Interviewer: What surface of the target does the binder cover?

Designer: It is a patch where strands lie beside a helix near the end of the chain, with aliphatic, aromatic and charged side chains. The target is a STAS/SEC14 domain-containing protein from Streptomyces, and the binder is a nanobody. Every structure and binding outcome here comes from computation, and none from measurement.

Interviewer: The target sequence is: MAGSARARIIALAGRRSWIVVEGRLPRSAAPYLSAVLRERCGQQAVVFLDLRQAQLSGAQEPRGAFLPDGPRVFHVMAEEPWRSLLARDRRVRWHGCAEEAWQAWCSGP

The starting nanobody is: QVQLVESGGGLVQAGGSLRLSCTASGRTSSIYMMAWFRQAPGKERDRVSAIAWFLNLTWYHDSVKGRFTISRDNAKNTVYLQMNSLKPEDTAVYYCAAMTLADGTPSSGTVYWGQGTQVTVSS

Predicted structure:
């Protein structure tokens, strides 16, 4: 069953993208999010990912593969449970707010 | 599809102020960010400041923080750079840049540049 979540690209620069995910993800959130992000950013090297408005439906497997292969770095804005769910992906860099992430975007290559 | 016109450059003594303007025309609805760059003779073009439409956030290079302020007037499609406490090392050609999104695709966007405006700060 598909959820009501949507992923929007709101900024692009070279091989960097800023993606906002909003809405309720289906119960099998990992394969859904991974597939959606692969479509939006599979060719990007660096992804800025805002999950603060992305809602999970029920408990998720802690070892789920939420983020696709391809990108080297994910700059993620999120709270729990996302922080726990993504903790094992070593590509993730955490930001507490959009301003902090924006500073990283502007200072990057 | 986007044209940028800078103005406001000139000659000023150290410690003085200038205000640069950059007006965008054409297909401006796709602009998500505008920025100021500068290039001194024999040097690479450096980022100075940026302002994002979608987050209403600003950014400054460390060398100008506290002295320069970027702002926008959406009704006029204009971005300003207020430059205070100018130093001789701020002497450069200042360029306005606009970053646009591709029409709904995940492909890279396009960067448009203005012609540049000279700022000279004398000691």
């Amino acid at each position: 069953m598909a959820g009501s979540a949507r992923a929007r690209i709101i900024a692009l620069a070279g091989r960097r993208s800023w993606i906002v995910v909003e809405g309720r993800l289906p119960r099998s959130a990992a394969p859904y999010l991974s597939a959606v992000l692969r479509e939006r950013c599979g060719q990007q090297a660096v992804v800025f990912l805002d999950l603060r408005q992305a809602q999970l439906s029920g408990a998720q497997e802690p070892r789920g593969a939420f983020l696709p292969d391809g990108p080297r770095v994910f700059h993620v804005m999120a709270e729990e449970p996302w922080r726990s769910l993504l903790a094992r992906d070593r590509r993730v860099r955490w930001h507490g707010c959009a301003e902090e992430a924006w500073q990283a975007w502007c200072s990057g290559p | 599809q986007v044209q940028l016109v800078e103005s406001g450059g000139g000659l000023v003594q150290a410690g003085g102020s200038l205000r640069l303007s950059c007006t965008a025309s054409g297909r401006t609805s796709s602009i998500y960010m505008m920025a100021w760059f500068r290039q001194a003779p024999g040097k690479e073009r450096d980022r100075v400041s940026a302002i994002a439409w979608f987050l209403n956030l600003t950014w400054y290079h460390d060398s100008v923080k506290g002295r320069f302020t970027i702002s926008r007037d959406n009704a006029k499609n204009t971005v300003y750079l207020q430059m205070n406490s100018l130093k001789p090392e701020d002497t450069a050609v200042y360029y306005c840049a606009a970053m646009t999104l591709a029409d709904g695709t995940p492909s890279s966007g396009t960067v448009y540049w203005g012609q540049g405006t000279q700022v000279t700060v004398s000691s």

Numbering runs sequentially along each chain, without an antibody scheme. Each variant mutates the working design, the best nanobody so far, and is compared with it. What happens with W59->M in CDR2 and G109->F in CDR3?

Designer: Predicted binding is reduced. Neither the start nor this variant has a reliable placement on the target, so contacts cannot explain the drop. Both mutations are discarded.

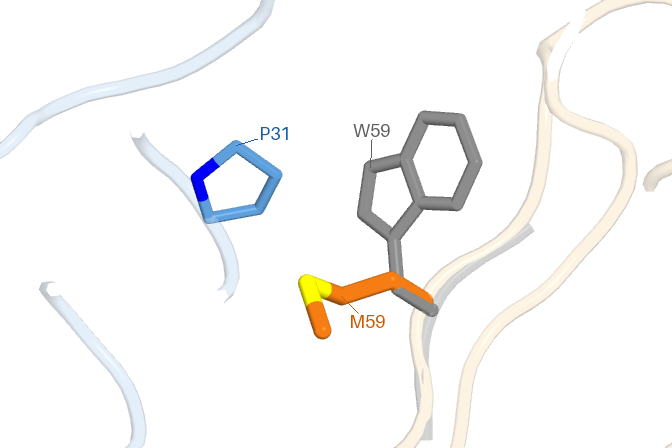
W59->M near target P31, with the old binder laid onto the new pose; in close-ups the old side chain is gray, the new one orange and target residues blue. Here and below, any dashes link polar atoms that lie close in one sampled model; the text follows the consensus of the predictions, so the two can differ.

Interviewer: What about A52->D in CDR2 with S108->G in CDR3?

Designer: The pair is predicted to be harmful. It adds a charge to one loop and flexibility to another, but the binding pose stays uncertain and neither can be singled out.

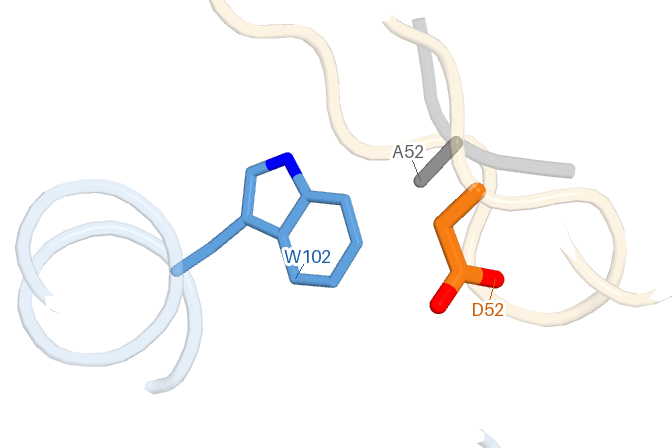
A52->D with target W102.

Interviewer: And L57->E in CDR2 with P106->R in CDR3?

Designer: The modelled interaction gets weaker. Two nonpolar residues become charged, again with no dependable pose to interpret, and the start remains the working design.

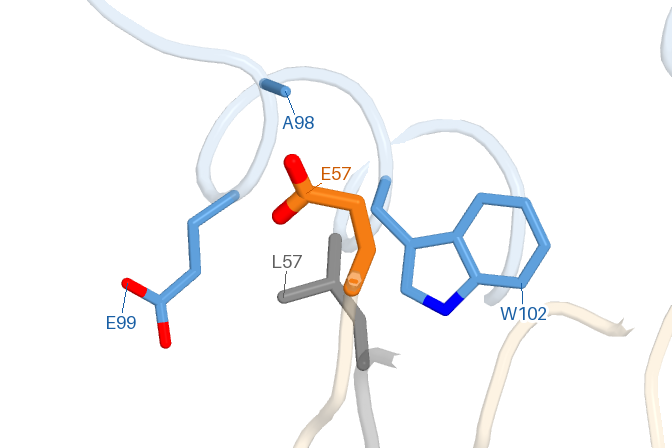
L57->E with target A98, E99 and W102.

Interviewer: Suppose T58->P in CDR2 is paired with P106->L.

Designer: Predicted binding is essentially unchanged. One loop gains a proline and the other loses one, without settling how the nanobody sits. Neither mutation is kept.

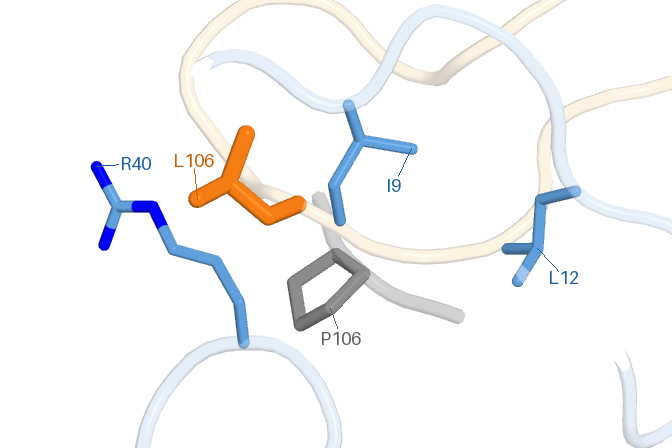
P106->L with target I9, L12 and R40.

Interviewer: How about M33->V in CDR1, with I51->M, A52->Y and L57->I in CDR2?

Designer: That variant is predicted to bind more weakly. Reshaping these largely hydrophobic side chains yields no trustworthy interface, so the cause is unclear and the start stays.

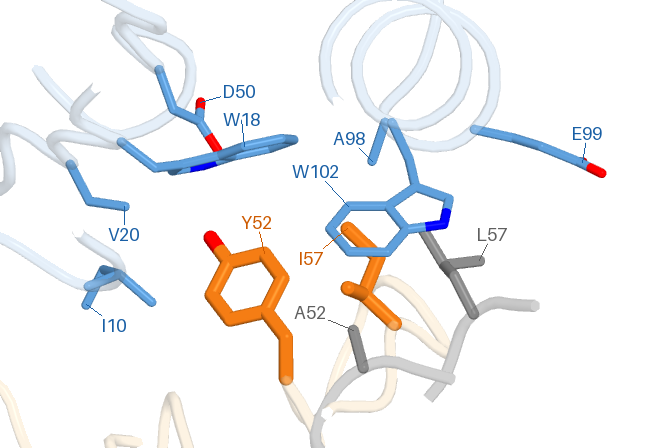
L57->I and A52->Y with target residues including I10, W18, D50 and W102.

Interviewer: What do T58->K and G109->S do together?

Designer: Predicted binding is improved, and a credible pose appears. The binder's K58 makes a hydrogen bond through its backbone to target Q103 on the helix. The binder's S109 rests against target L12 on the strand and hydrogen-bonds to its backbone. The two loops thus hold different parts of the patch, though I cannot divide the credit between them. This becomes the working design.

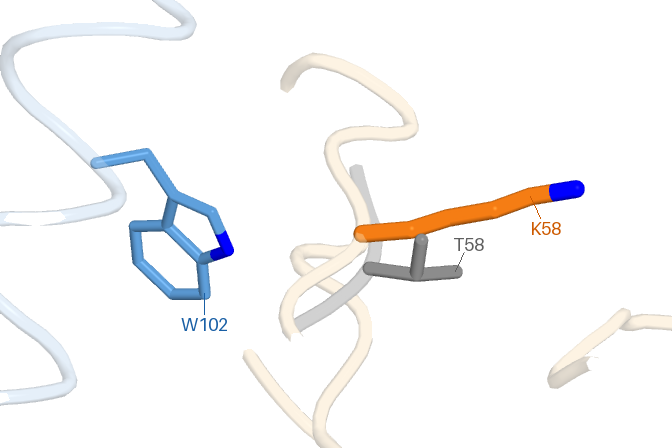
T58->K with target W102.

Interviewer: Staying at that CDR3 position, what about S109->D?

Designer: The modelled interaction gets much weaker. The serine's packing and hydrogen bond at target L12 give way to an uncertain pose. A serine hydroxyl can donate a hydrogen bond, whereas aspartate normally only accepts them, and its charge is probably costly beside a leucine. Serine stays.

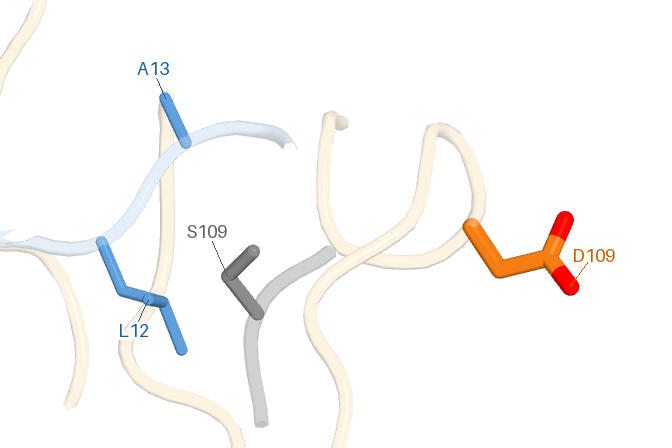
S109->D with target L12 and A13, the variant laid onto the earlier design's pose.

Interviewer: What is the effect of L55->E in CDR2?

Designer: It is predicted to be helpful. The leucine has no consistent contact with the target, while the glutamate forms a salt bridge with target R52, in a loop. The binder's neighbouring F54 also gains packing against target W102. Giving an idle position a charged partner plausibly steadies CDR2, and E55 joins the working design.

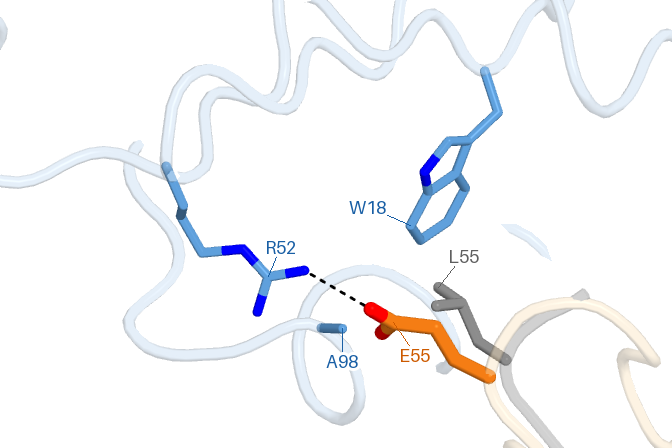
L55->E with target W18, R52 and A98.

Interviewer: Then what about E55->Q together with W59->Q?

Designer: Predicted binding is sharply reduced, and the pose becomes unreliable. Neutral glutamine cannot make the salt bridge to target R52. It also lacks the broad ring of the binder's W59, which lies against target Q103 and C106 and hydrogen-bonds to target S107. Either loss could matter, and both mutations are dropped.

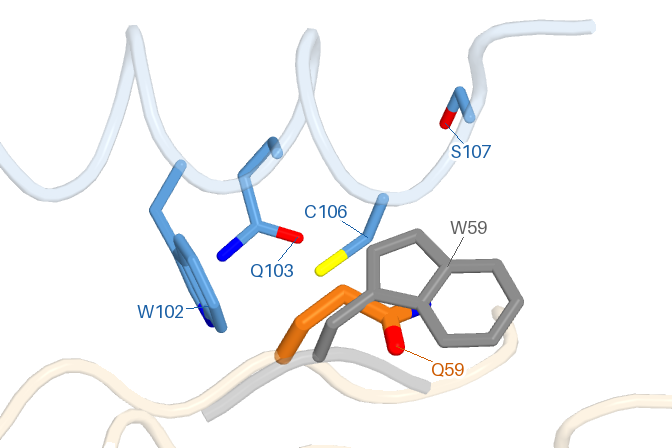
W59->Q with target W102, Q103, C106 and S107.

Interviewer: How does Y32->G in CDR1 fare alongside S109->Y?

Designer: This variant is predicted to bind far more weakly, with no clear placement. In the working design, the binder's Y32 packs against target A11, and both it and S109 hydrogen-bond to the backbone of target L12. Removing one side chain and greatly enlarging the other probably disrupts that hold on the strand, so neither is kept.

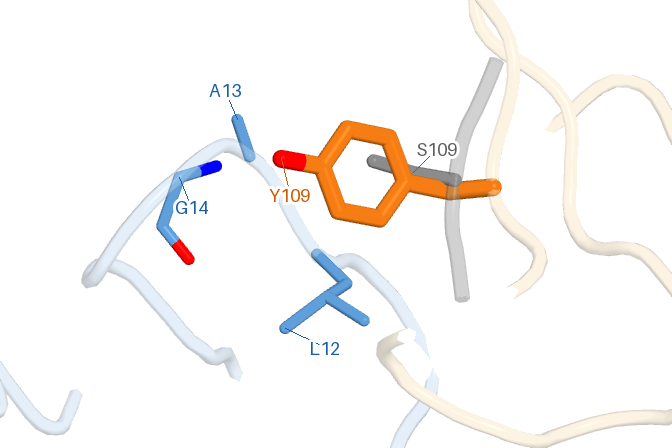
S109->Y with target L12, A13 and G14, the variant laid onto the earlier design's pose.

Interviewer: And Y32->D on its own?

Designer: It is predicted to be very harmful. The tyrosine's contacts with target A11 and L12 vanish along with any convincing pose. A short, charged side chain seems a poor substitute for a ring against this nonpolar stretch. Tyrosine stays.

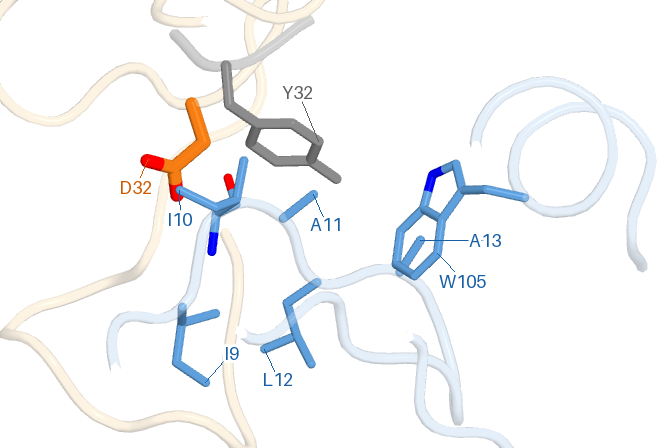
Y32->D with target I9 through A13 and W105.

Interviewer: What does A52->S do in CDR2?

Designer: The modelled interaction gets stronger. Serine sits against target W102 just as alanine does, and the binder's F54 picks up a contact with target A11. The hydroxyl shows no new hydrogen bond to the target, so the benefit may come from a subtle adjustment of the loop. S52 is carried forward.

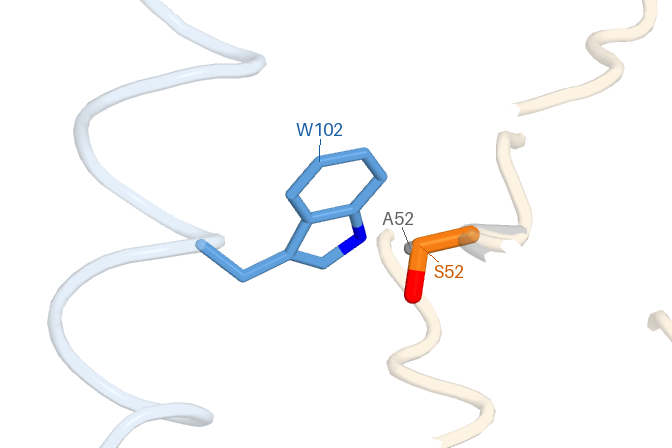
A52->S with target W102.

Interviewer: What about V111->E in CDR3?

Designer: Predicted binding is reduced. Neither valine nor glutamate touches the target consistently, so the contacts do not account for it. The working design keeps valine at this step.

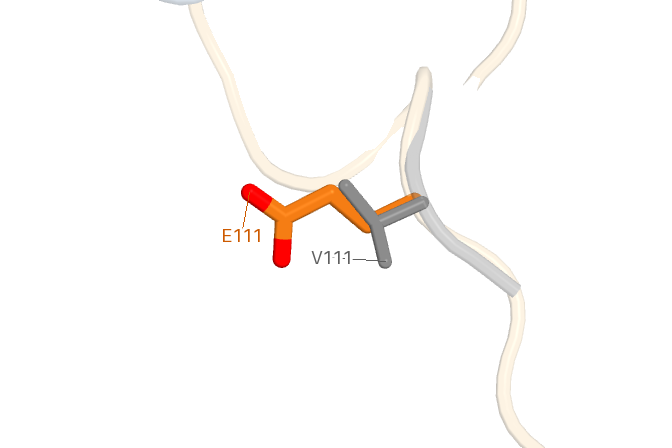
V111->E, with no target residue close enough to be drawn.

Interviewer: Back in CDR2, what happens with E55->Y?

Designer: The variant is predicted to bind more weakly. Glutamate pairs with target R52, although it also lies near the like charge of target D50. Tyrosine instead packs against target I10, W18 and A98 and hydrogen-bonds to W18 and D50, while the binder's W59 gains contact with target W102. That all these contacts fail to compensate suggests the salt bridge is worth more here. E55 stays.

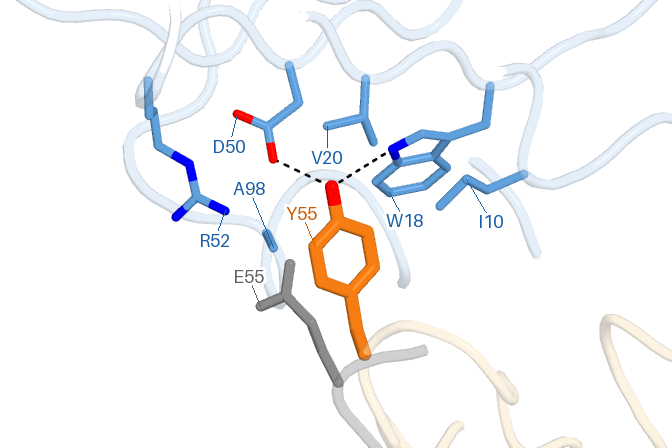
E55->Y with target I10, W18, V20, D50, R52 and A98.

Interviewer: Take S30->G and M33->E in CDR1, with S107->P and V111->E in CDR3.

Designer: Together they improve predicted binding. The binder's E33 keeps the methionine's packing against target W102 and adds a hydrogen bond to target W105, whose ring NH suits a carboxylate. The binder's S107 only grazes target L12, whereas its proline replacement packs against target I9. Binder positions 30 and 111 make no lasting contact before or after, and framework R47 loses a hydrogen bond to the backbone of target G108.

The new contacts are plausible sources of the gain, but neither is isolated. All four mutations enter the working design, including V111->E, which is predicted to be harmful alone.

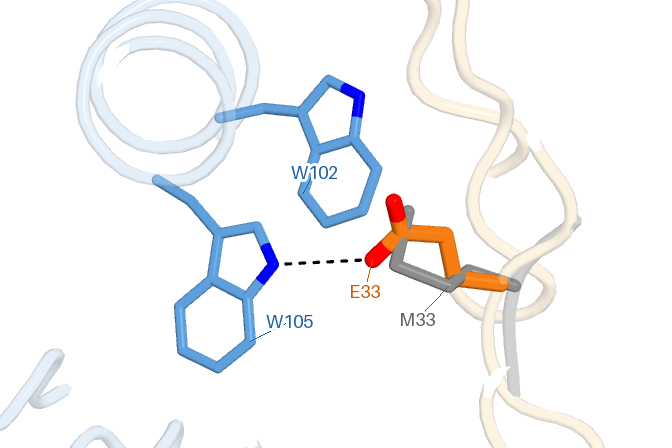
M33->E with target W102 and W105.

Interviewer: What about P107->Y with S108->Q?

Designer: Predicted binding stays about the same. Tyrosine takes over the proline's packing against target I9, and glutamine, like the serine before it, only brushes target L12. The extra bulk finds no new partner, and the working design stands.

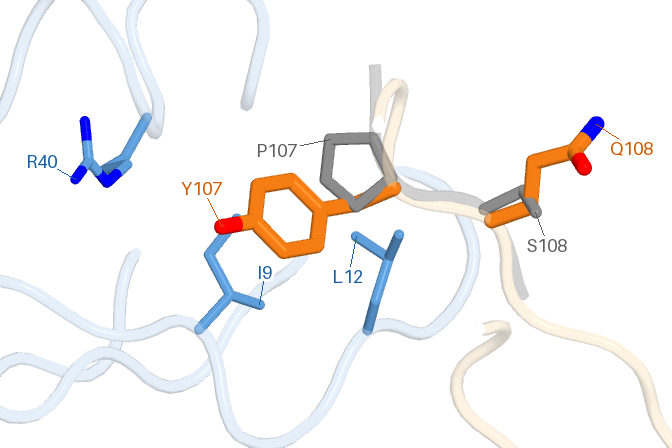
P107->Y and S108->Q with target I9, L12 and R40.

Interviewer: How does Y32->F fare?

Designer: It is predicted to be harmless, with no real gain. Phenylalanine preserves the packing against target A11 and L12 but gives up the hydrogen bond to the L12 backbone. Set beside the aspartate result, this suggests that the ring matters more than its hydroxyl. The working design retains tyrosine.

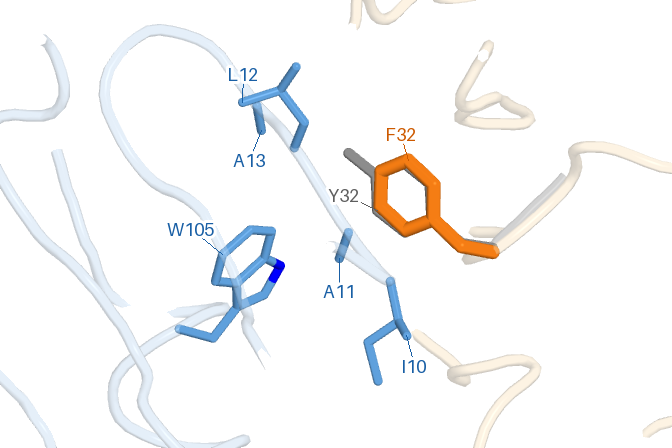
Y32->F with target I10 through A13 and W105.

Interviewer: And W59->K by itself?

Designer: The modelled interaction gets far weaker, and the pose is no longer dependable. The tryptophan's packing on target Q103 and C106 and its hydrogen bond to target S107 go with it. A flexible, charged lysine probably cannot cover the helix as a flat ring does. This fits the losses in the variants carrying methionine or glutamine here, although those include other mutations. W59 stays.

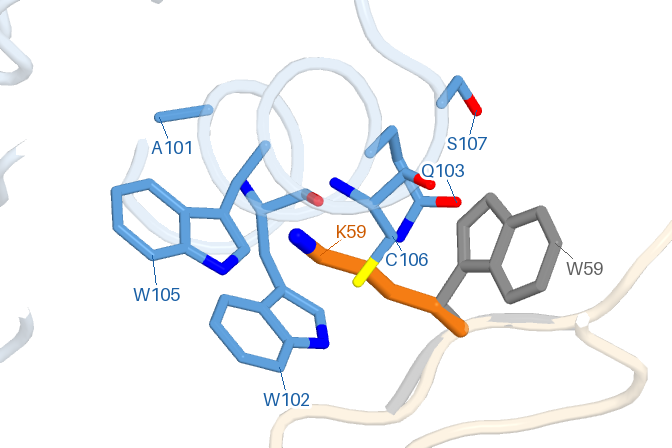
W59->K with target residues including Q103, C106 and S107, the variant laid onto the earlier design's pose.

Interviewer: What about Y32->L in CDR1, F54->L in CDR2, and L101->I and S109->N in CDR3?

Designer: Predicted binding is greatly reduced. The binder's L32 touches target I10 and A11 but loses both packing and hydrogen bonding at L12. Its F54 reaches target I10, A11, W18 and W102, while leucine there reaches only I10. Its I101 keeps target I9 and L12 but loses I10, and its N109 lies against target L12 and A13 without the serine's hydrogen bond.

Elsewhere, the binder's P107 gains contact with target R40, and its E55 leaves target D50 and the R52 salt bridge to pack on I10. The interface appears to loosen in several places, so no single mutation takes the blame, and none is kept.

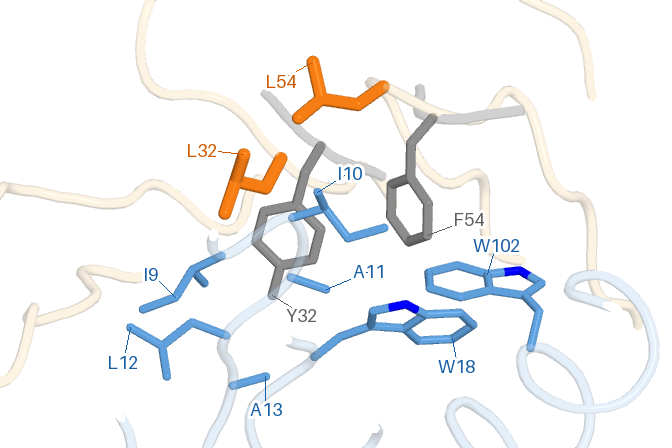
Y32->L and F54->L with target I9 through A13, W18 and W102.

Interviewer: Which design comes out best overall?

Designer: It is the working design carrying S30->G, M33->E, A52->S, L55->E, T58->K, S107->P, G109->S and V111->E. It has a confidently modelled interface and is predicted to bind far more tightly than the start.

Its sequence is: QVQLVESGGGLVQAGGSLRLSCTASGRTSGIYEMAWFRQAPGKERDRVSAISWFENLKWYHDSVKGRFTISRDNAKNTVYLQMNSLKPEDTAVYYCAAMTLADGTPPSSTEYWGQGTQVTVSS

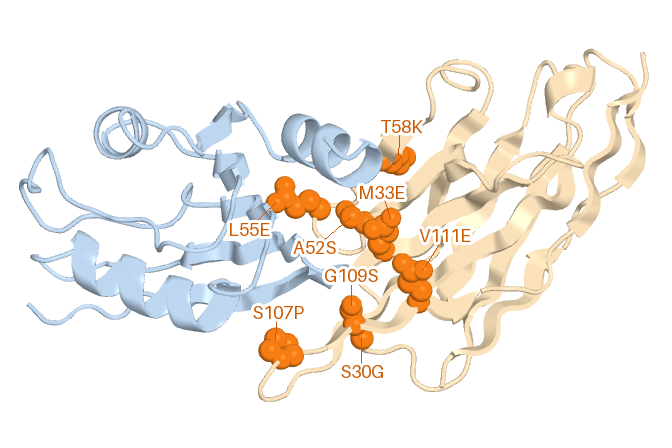
The whole final complex, with the target pale blue, the binder pale orange and side chains that differ from the start as orange spheres.

Interviewer: So what does this target want from a binder?

Designer: Along the target strand from I9 to L12, the predictions favor nonpolar cover: an aromatic ring at binder position 32, with F54, L101 and P107 alongside. A small hydrogen-bond donor, serine, suits binder position 109 by the target's L12 backbone.

On the helix, they favor tryptophan at binder position 59 against target Q103 and C106. Target W102 is surrounded by the binder's E33, S52, F54 and L57, with E33 also bonding to target W105. The binder's L57 and K58 hold the helix through backbone hydrogen bonds, so those bonds say little about the best side chains. At binder position 55, glutamate is favored for pairing with target R52.

The predictions argue against aspartate at binder positions 32 and 109, giving up the tryptophan at 59, shrinking the rings at 32 and 54 while altering their neighbours, and trading the salt bridge at 55 for bulk, even when that bulk makes more contacts.